# Mutating a minibinder against acylphosphatase

The target is an acylphosphatase from Eubacteriales, and the binder is an 80-residue miniprotein.

Target sequence: MEVIREHLVFTGRVQGVGFRYRASHLAGHYGVTGWIRNNYDGSVEAEMQGREEILDQIIQSLKQDSYIRIDWVTRDRMEPKPEERRFSVRY

Starting design: SLPFIYIYVNPEAPNAKALYLRAAEIYLEIARRYGLGDLERAAEELLEAARTSDDLEEQHRLFEEVTRAWKRYDREDRAR

This is the structural model for those sequences.
């Protein structure tokens, strides 16, 4: 029911395959706020804020992409940022 | 209250055995820190399997048991 915020780390074939673009697009569609970036170790790191069911749905959509292979995800609950209004790509 | 962490492992990952080992270590630390007996037993079983065997089907099954044990504790904690 409530809006939550999660810190996420994805590993696998997640860089160079449109992962950040697809995640940003899905976040914008569902009104999820936060950020996403590539880490130098090959992982993708994000903070995502929205209803838990919607965050689950975004992750499932990313798993179903034919070019993305997610091998590992951690999701760690963190304090929400209630004034956040955008989802951005960070470098 | 309980820390909220969720771990997904792809059983088809090239390094799935290493991922199951890492997952077991994380969940075992949580279970011991917070006194979660069912999670501890499941995580110990997964840890032993991931250390001593290449049977990935068994490791996946044990990981699913760990995940179910964690979700049961998390669900109960959130319901309070």
């Amino acid at each position: 029911m409530e809006v939550i915020r999660e810190h996420l780390v994805f590993t696998g074939r997640v860089q160079g395959v449109g992962f950040r673009y697809r995640a940003s697009h899905l976040a914008g569609h569902y009104g999820v706020t936060g950020w996403i970036r590539n880490n130098y170790d090959g992982s993708v790191e994000a903070e995502m804020q929205g209803r838990e069911e919607i965050l689950d749905q975004i992750i499932q959509s990313l798993k179903q992409d034919s070019y993305i292979r997610i091998d590992w995800v951690t999701r760690d609950r963190m304090e929400p940022k209630p004034e956040e209004r955008r989802f951005s790509v960070r470098y | 209250s309980l820390p909220f962490i969720y771990i997904y492992v792809n059983p088809e990952a090239p390094n799935a055995k290493a991922l199951y080992l890492r997952a077991a270590e994380i969940y075992l630390e949580i279970a011991r820190r917070y006194g979660l007996g069912d999670l501890e037993r499941a995580a110990e079983e997964l840890l032993e399997a991931a250390r001593t065997s290449d049977d990935l089907e068994e490791q996946h099954r044990l990981f699913e048991e760990v995940t179910r044990a964690w979700k049961r504790y998390d669900r109960e904690d959130r319901a309070r």

All structures and binding effects here are computed, and only experiments could confirm them.

The binder's first strand lies alongside a target strand running from D71 to R77. Binder residues F4, Y6, Y8 and N10 form backbone hydrogen bonds with target R77, R75, V73 and D71, respectively. Binder I7 and V9 surround target W72, together with L19, R22, A23 and I26 from the first helix. The loop after the binder's strand meets target R69, I70 and D71, while R78, in its third helix, forms a salt bridge with target E52.

Each design mutates one binder residue in the parent, meaning the best design so far.

## Along the paired strands

Loop residue N10 packs against target D71 and hydrogen-bonds to it through both backbone and side chain, with another bond to the backbone of target I70. What is the predicted effect of N10→H on binding?

Result: Negative. Histidine keeps the backbone bond and packing with D71 but loses the other hydrogen bonds, and binder Y6 slips off target R75. The ring probably cannot place its polar atoms where the smaller amide does.

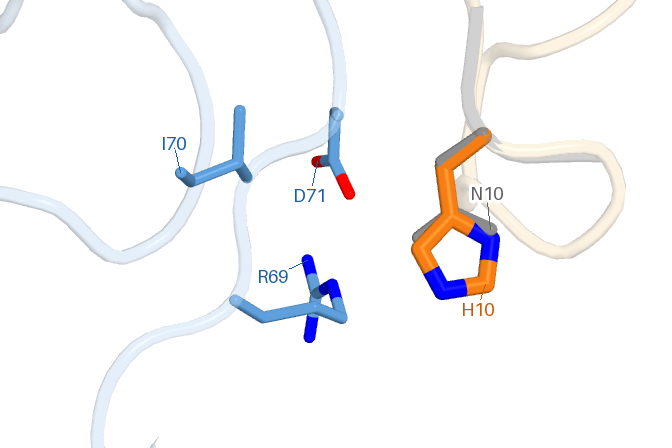
N10→H beside target R69, I70 and D71, with the old side chain gray, the new one orange and target residues blue. Here and below, any dashes link polar atoms that lie close in one sampled model; the text goes by what most predictions agree on, which may be fewer bonds.

Strand residue I5 only grazes target R75. Where is I5→E predicted to land relative to the parent?

Result: Far below it. The glutamate lies against target D76, and repulsion between the two negative charges is the likely cause.

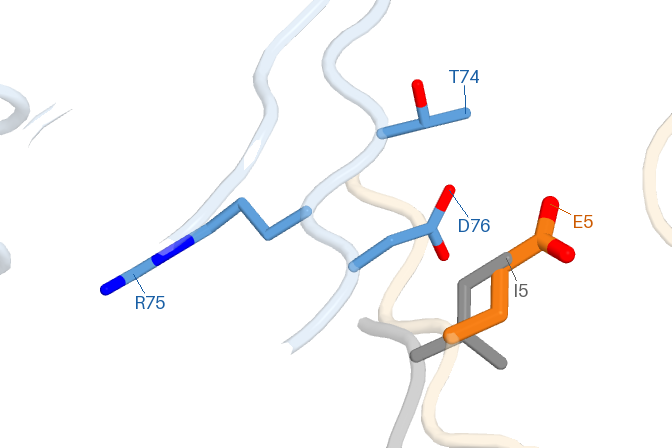
I5→E with target T74, R75 and D76.

Y6 pairs its backbone with target R75 and also packs against that residue. How does Y6→F affect predicted affinity?

Result: There is no discernible effect. The backbone bond survives while the packing disappears, suggesting that the hydroxyl adds little. The parent stays.

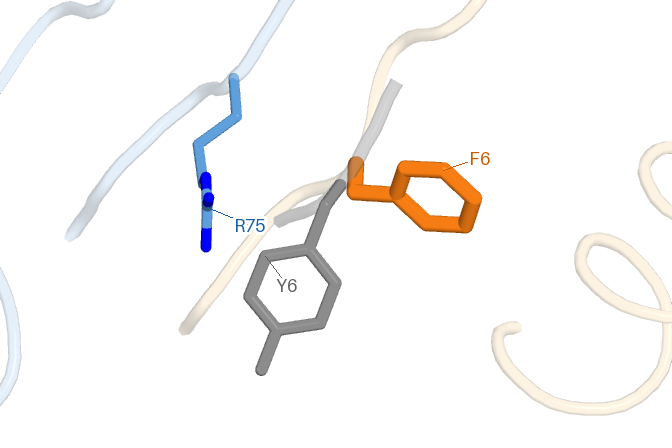
Y6→F with target R75.

## The middle of the interface

L19, in the first helix, touches target D71 and W72. What does L19→I do to predicted binding?

Result: The effect is strongly negative. Isoleucine still meets W72 but no longer reaches D71. It branches closer to the backbone than leucine, which may suit both this space and the helix less well.

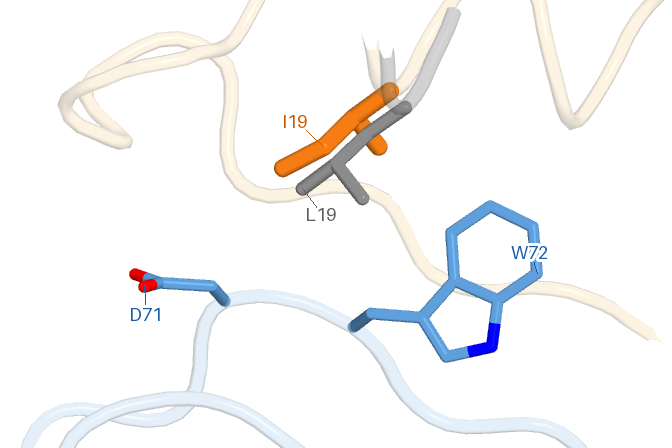
L19→I with target D71 and W72.

V9, on the strand, rests against target W72. Where does V9→N rank against the parent in the predictions?

Result: Far below it. The complex is not modelled with confidence, so its contacts cannot be read. A polar amide is plausibly a poor substitute for a nonpolar, strand-favoring residue beside the tryptophan.

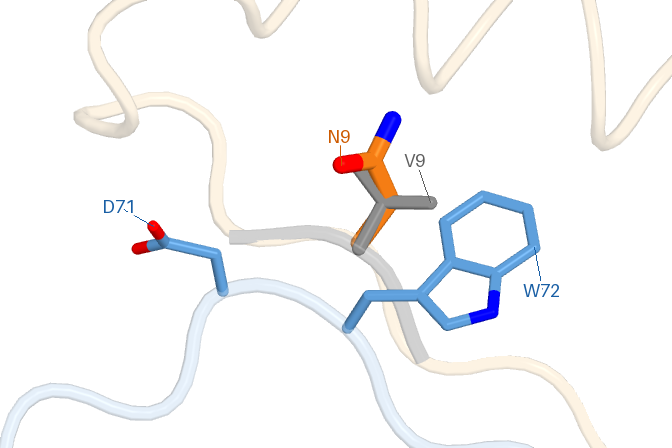
V9→N with target D71 and W72.

Y8 packs against target K63, I70 and V73, and pairs its backbone with V73. What happens to computed affinity with Y8→L?

Result: It hardly changes, and the parent stays. Leucine keeps only the V73 contacts. Binder I5 gains target D76, while Y6 loses its packing on target R75 and N10 its side-chain bond to target D71. Nonpolar cover for V73 may be enough to match tyrosine.

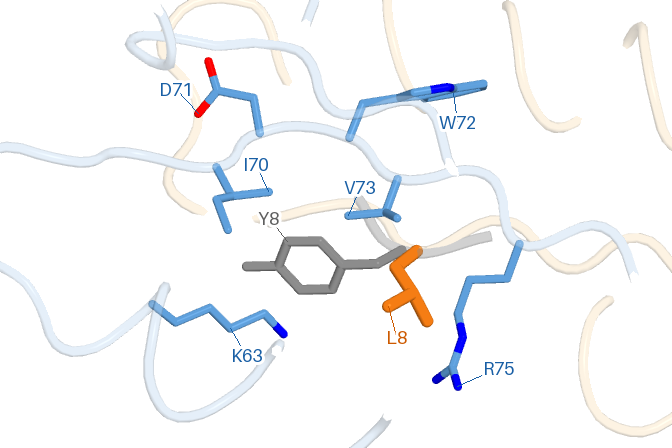
Y8→L with target K63, I70, V73 and their neighbors.

V9 remains in contact with target W72. What is the expected effect of V9→I on binding?

Result: Neutral, so valine stays. Isoleucine also packs on W72, although binder N10 loses its bond to the target I70 backbone. Sharing valine's branched, nonpolar character probably lets it do the same job.

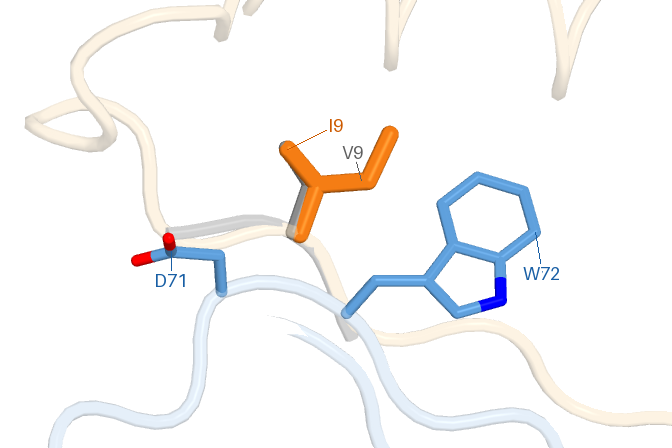
V9→I with target D71 and W72.

I26, in the first helix, also leans on target W72. Where is I26→T predicted to land?

Result: On par with the parent, which is kept. Threonine has no lasting contact with the target, suggesting that this part of the W72 pocket is dispensable.

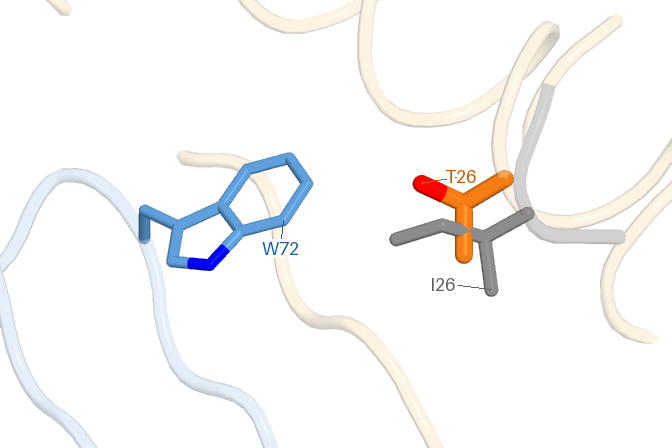
I26→T with target W72.

Y8 spans target K63, I70 and V73. How does Y8→W affect predicted affinity?

Result: Affinity increases, and this design becomes the parent. Tryptophan touches the same residues and keeps the backbone bond, and its broader ring may cover them more fully. Elsewhere, binder I5 gains packing on target T74 and D76, while Y6 loses its packing on target R75 and N10 its side-chain bond to target D71.

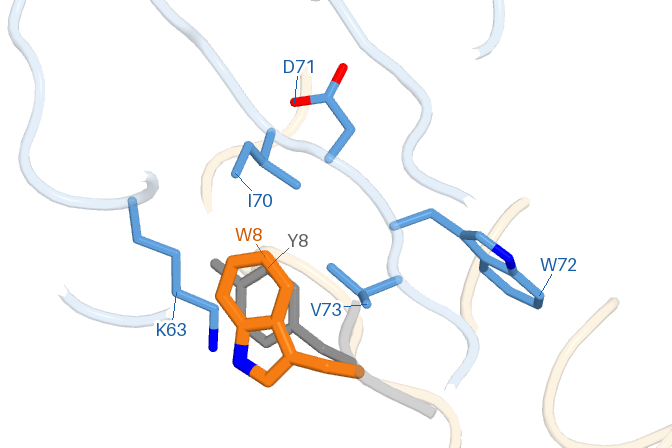
Y8→W with target K63, I70, V73 and their neighbors.

## The loop and the adjoining strand

Loop residue A13 sits against target D71. What is the modelled effect of A13→L on binding?

Result: Negative. Leucine still touches D71, but binder P14 loses target R69. The extra bulk may push the loop out of place.

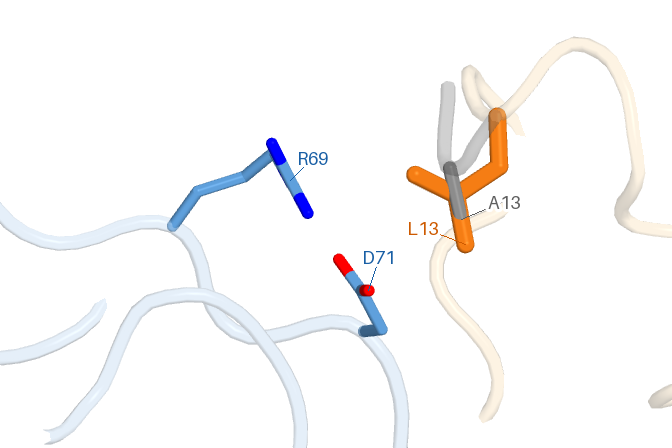
A13→L with target R69 and D71.

P14 provides the loop's contact with target R69. Where does P14→W rank in the predictions?

Result: On par with the parent, so proline stays. Tryptophan finds no stable contact. Binder N10 regains its side-chain bond to target D71, and F4 loses its backbone bond to target R77. The R69 contact appears to matter little.

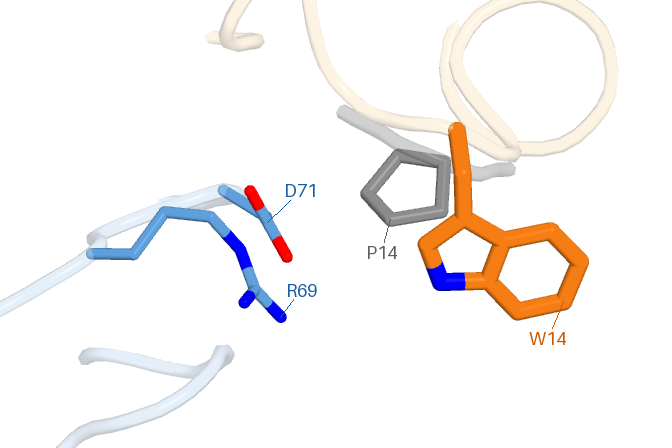
P14→W with target R69 and D71.

W8 covers target K63, I70 and V73. What happens to computed affinity with W8→N?

Result: It falls sharply. Asparagine keeps only the packing and backbone bond with V73. Leucine has that same reduced set of contacts yet matches tyrosine, so the likelier problem is a small polar group on a largely nonpolar patch.

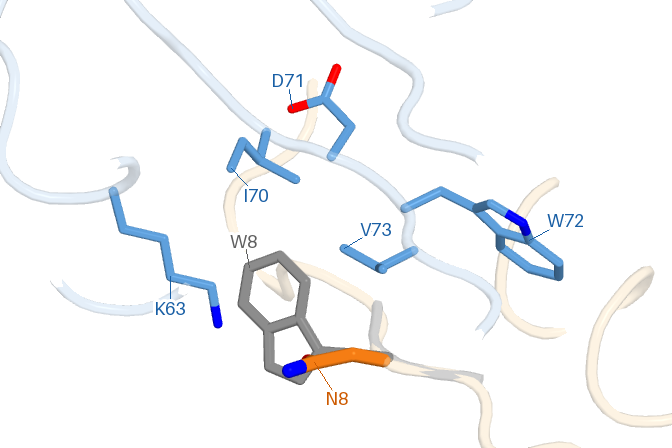
W8→N with target K63, I70, V73 and their neighbors.

## The start of the strand and the helices

In the current parent, binder R78 lacks the salt bridge to target E52 and lies near the like-charged target R77. What is the predicted effect of R78→F on binding?

Result: Neutral, and arginine stays. Phenylalanine removes the like-charge pairing but makes no consistent target contact, so that repulsion is probably minor.

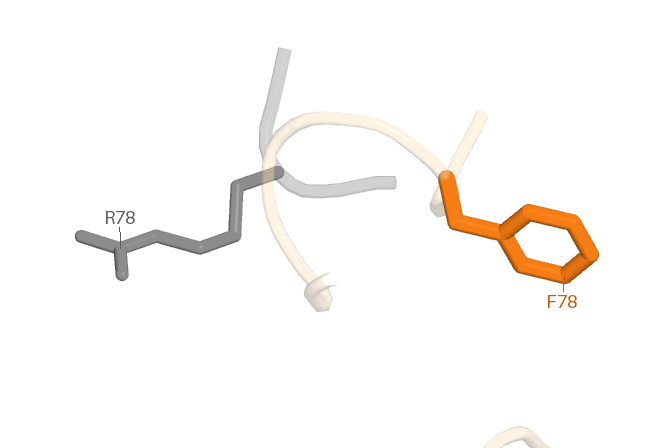
R78→F, with the old binder laid onto the new pose and no target residue near enough to draw.

F4 pairs its backbone with target R77, but in this parent it no longer packs against it. Where is F4→I predicted to land?

Result: Above the parent, which it replaces. Isoleucine keeps the backbone bond and packs on R77. Binder N10 recovers its side-chain bond to target D71, while I5 loses target T74. Isoleucine favors strands and may fit better against the arginine's nonpolar stem.

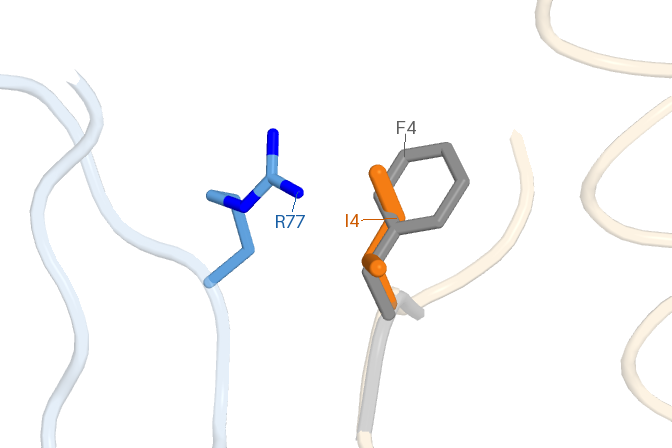
F4→I with target R77.

T67, in the binder's third helix, has no persistent contact with the target. How does T67→K affect predicted affinity?

Result: Affinity decreases. Lysine makes no lasting contact either, so the interface offers no explanation.

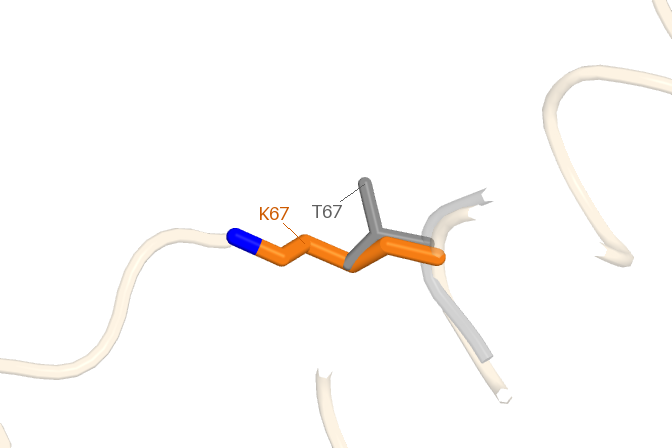
T67→K, with no target residue near enough to draw.

R22, in the first helix, lies against target W72. What does R22→H do to predicted binding?

Result: The effect is negative. Histidine still touches W72, so the contacts alone do not show why. Arginine's longer, positively charged side chain may suit the aromatic ring better.

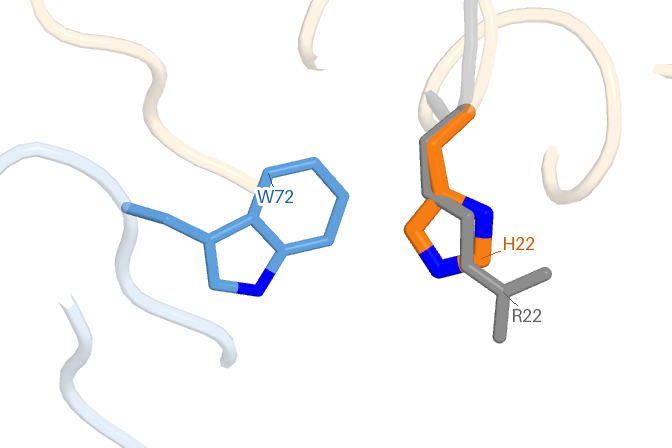
R22→H with target W72.

Binder R78 still sits near target R77. Where does R78→W rank against the parent in the predictions?

Result: Below it. Like phenylalanine, tryptophan removes the like charge without gaining a stable contact. The contacts do not explain why only the larger ring carries a cost.

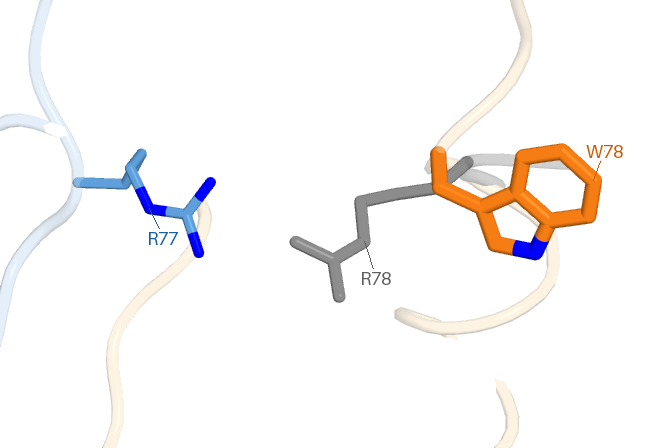
R78→W with target R77.

V9 packs on target W72 in this parent too. What happens to computed affinity with V9→Q?

Result: It falls sharply, even though glutamine touches W72 and binder R78 regains its salt bridge to target E52. Both amides fare badly here while isoleucine is tolerated, which points to a need for a branched, nonpolar side chain.

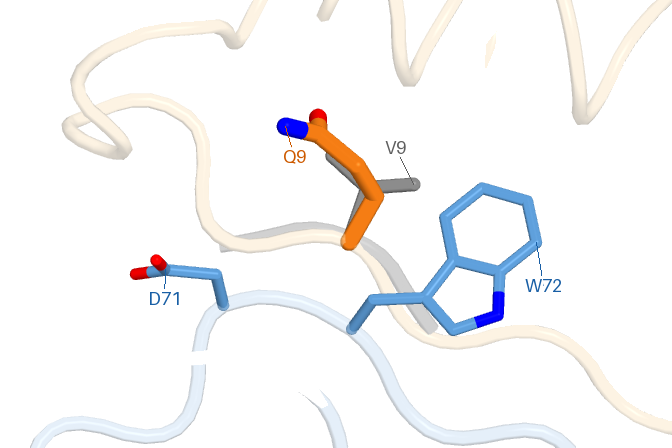
V9→Q with target D71 and W72.

## The best design and what the target wants

The best design carries F4→I + Y8→W. It is predicted to bind far better than the starting design, and its interface is modelled with confidence.

Final sequence: SLPIIYIWVNPEAPNAKALYLRAAEIYLEIARRYGLGDLERAAEELLEAARTSDDLEEQHRLFEEVTRAWKRYDREDRAR

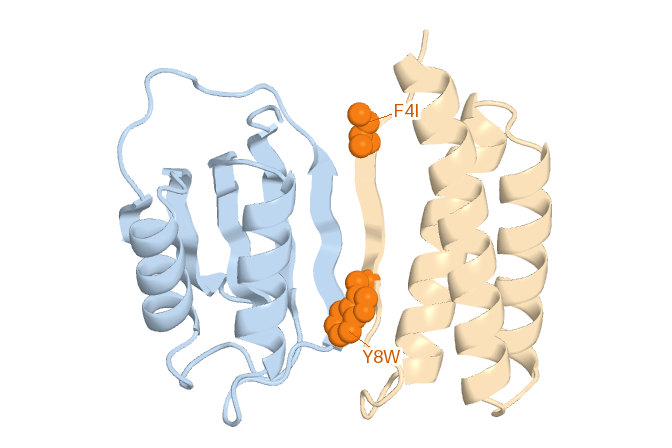
The whole final complex, with the target pale blue, the binder pale orange and side chains that differ from the start as orange spheres.

The predictions favor a binder strand that pairs with target D71 to R77 through the backbones of positions 4, 6, 8 and 10. Position 8 does best with a large aromatic over target K63, I70 and V73: tryptophan leads, tyrosine and leucine follow, and asparagine trails badly. Position 4 prefers isoleucine to phenylalanine against target R77.

Around target W72, they favor valine or isoleucine at binder position 9, leucine at 19 and arginine at 22. Binder I7 and A23 also line this pocket but are untested. Beside target D71, the loop does better with asparagine at 10 and a small alanine at 13. Binder positions 6, 14 and 26 tolerate the substitutions tried.

The largest predicted losses come from a negative charge at position 5 near target D76, polar amides at 8 or 9, and isoleucine at 19. Lysine at 67 and tryptophan at 78 are also disfavored, although neither holds a contact with the target.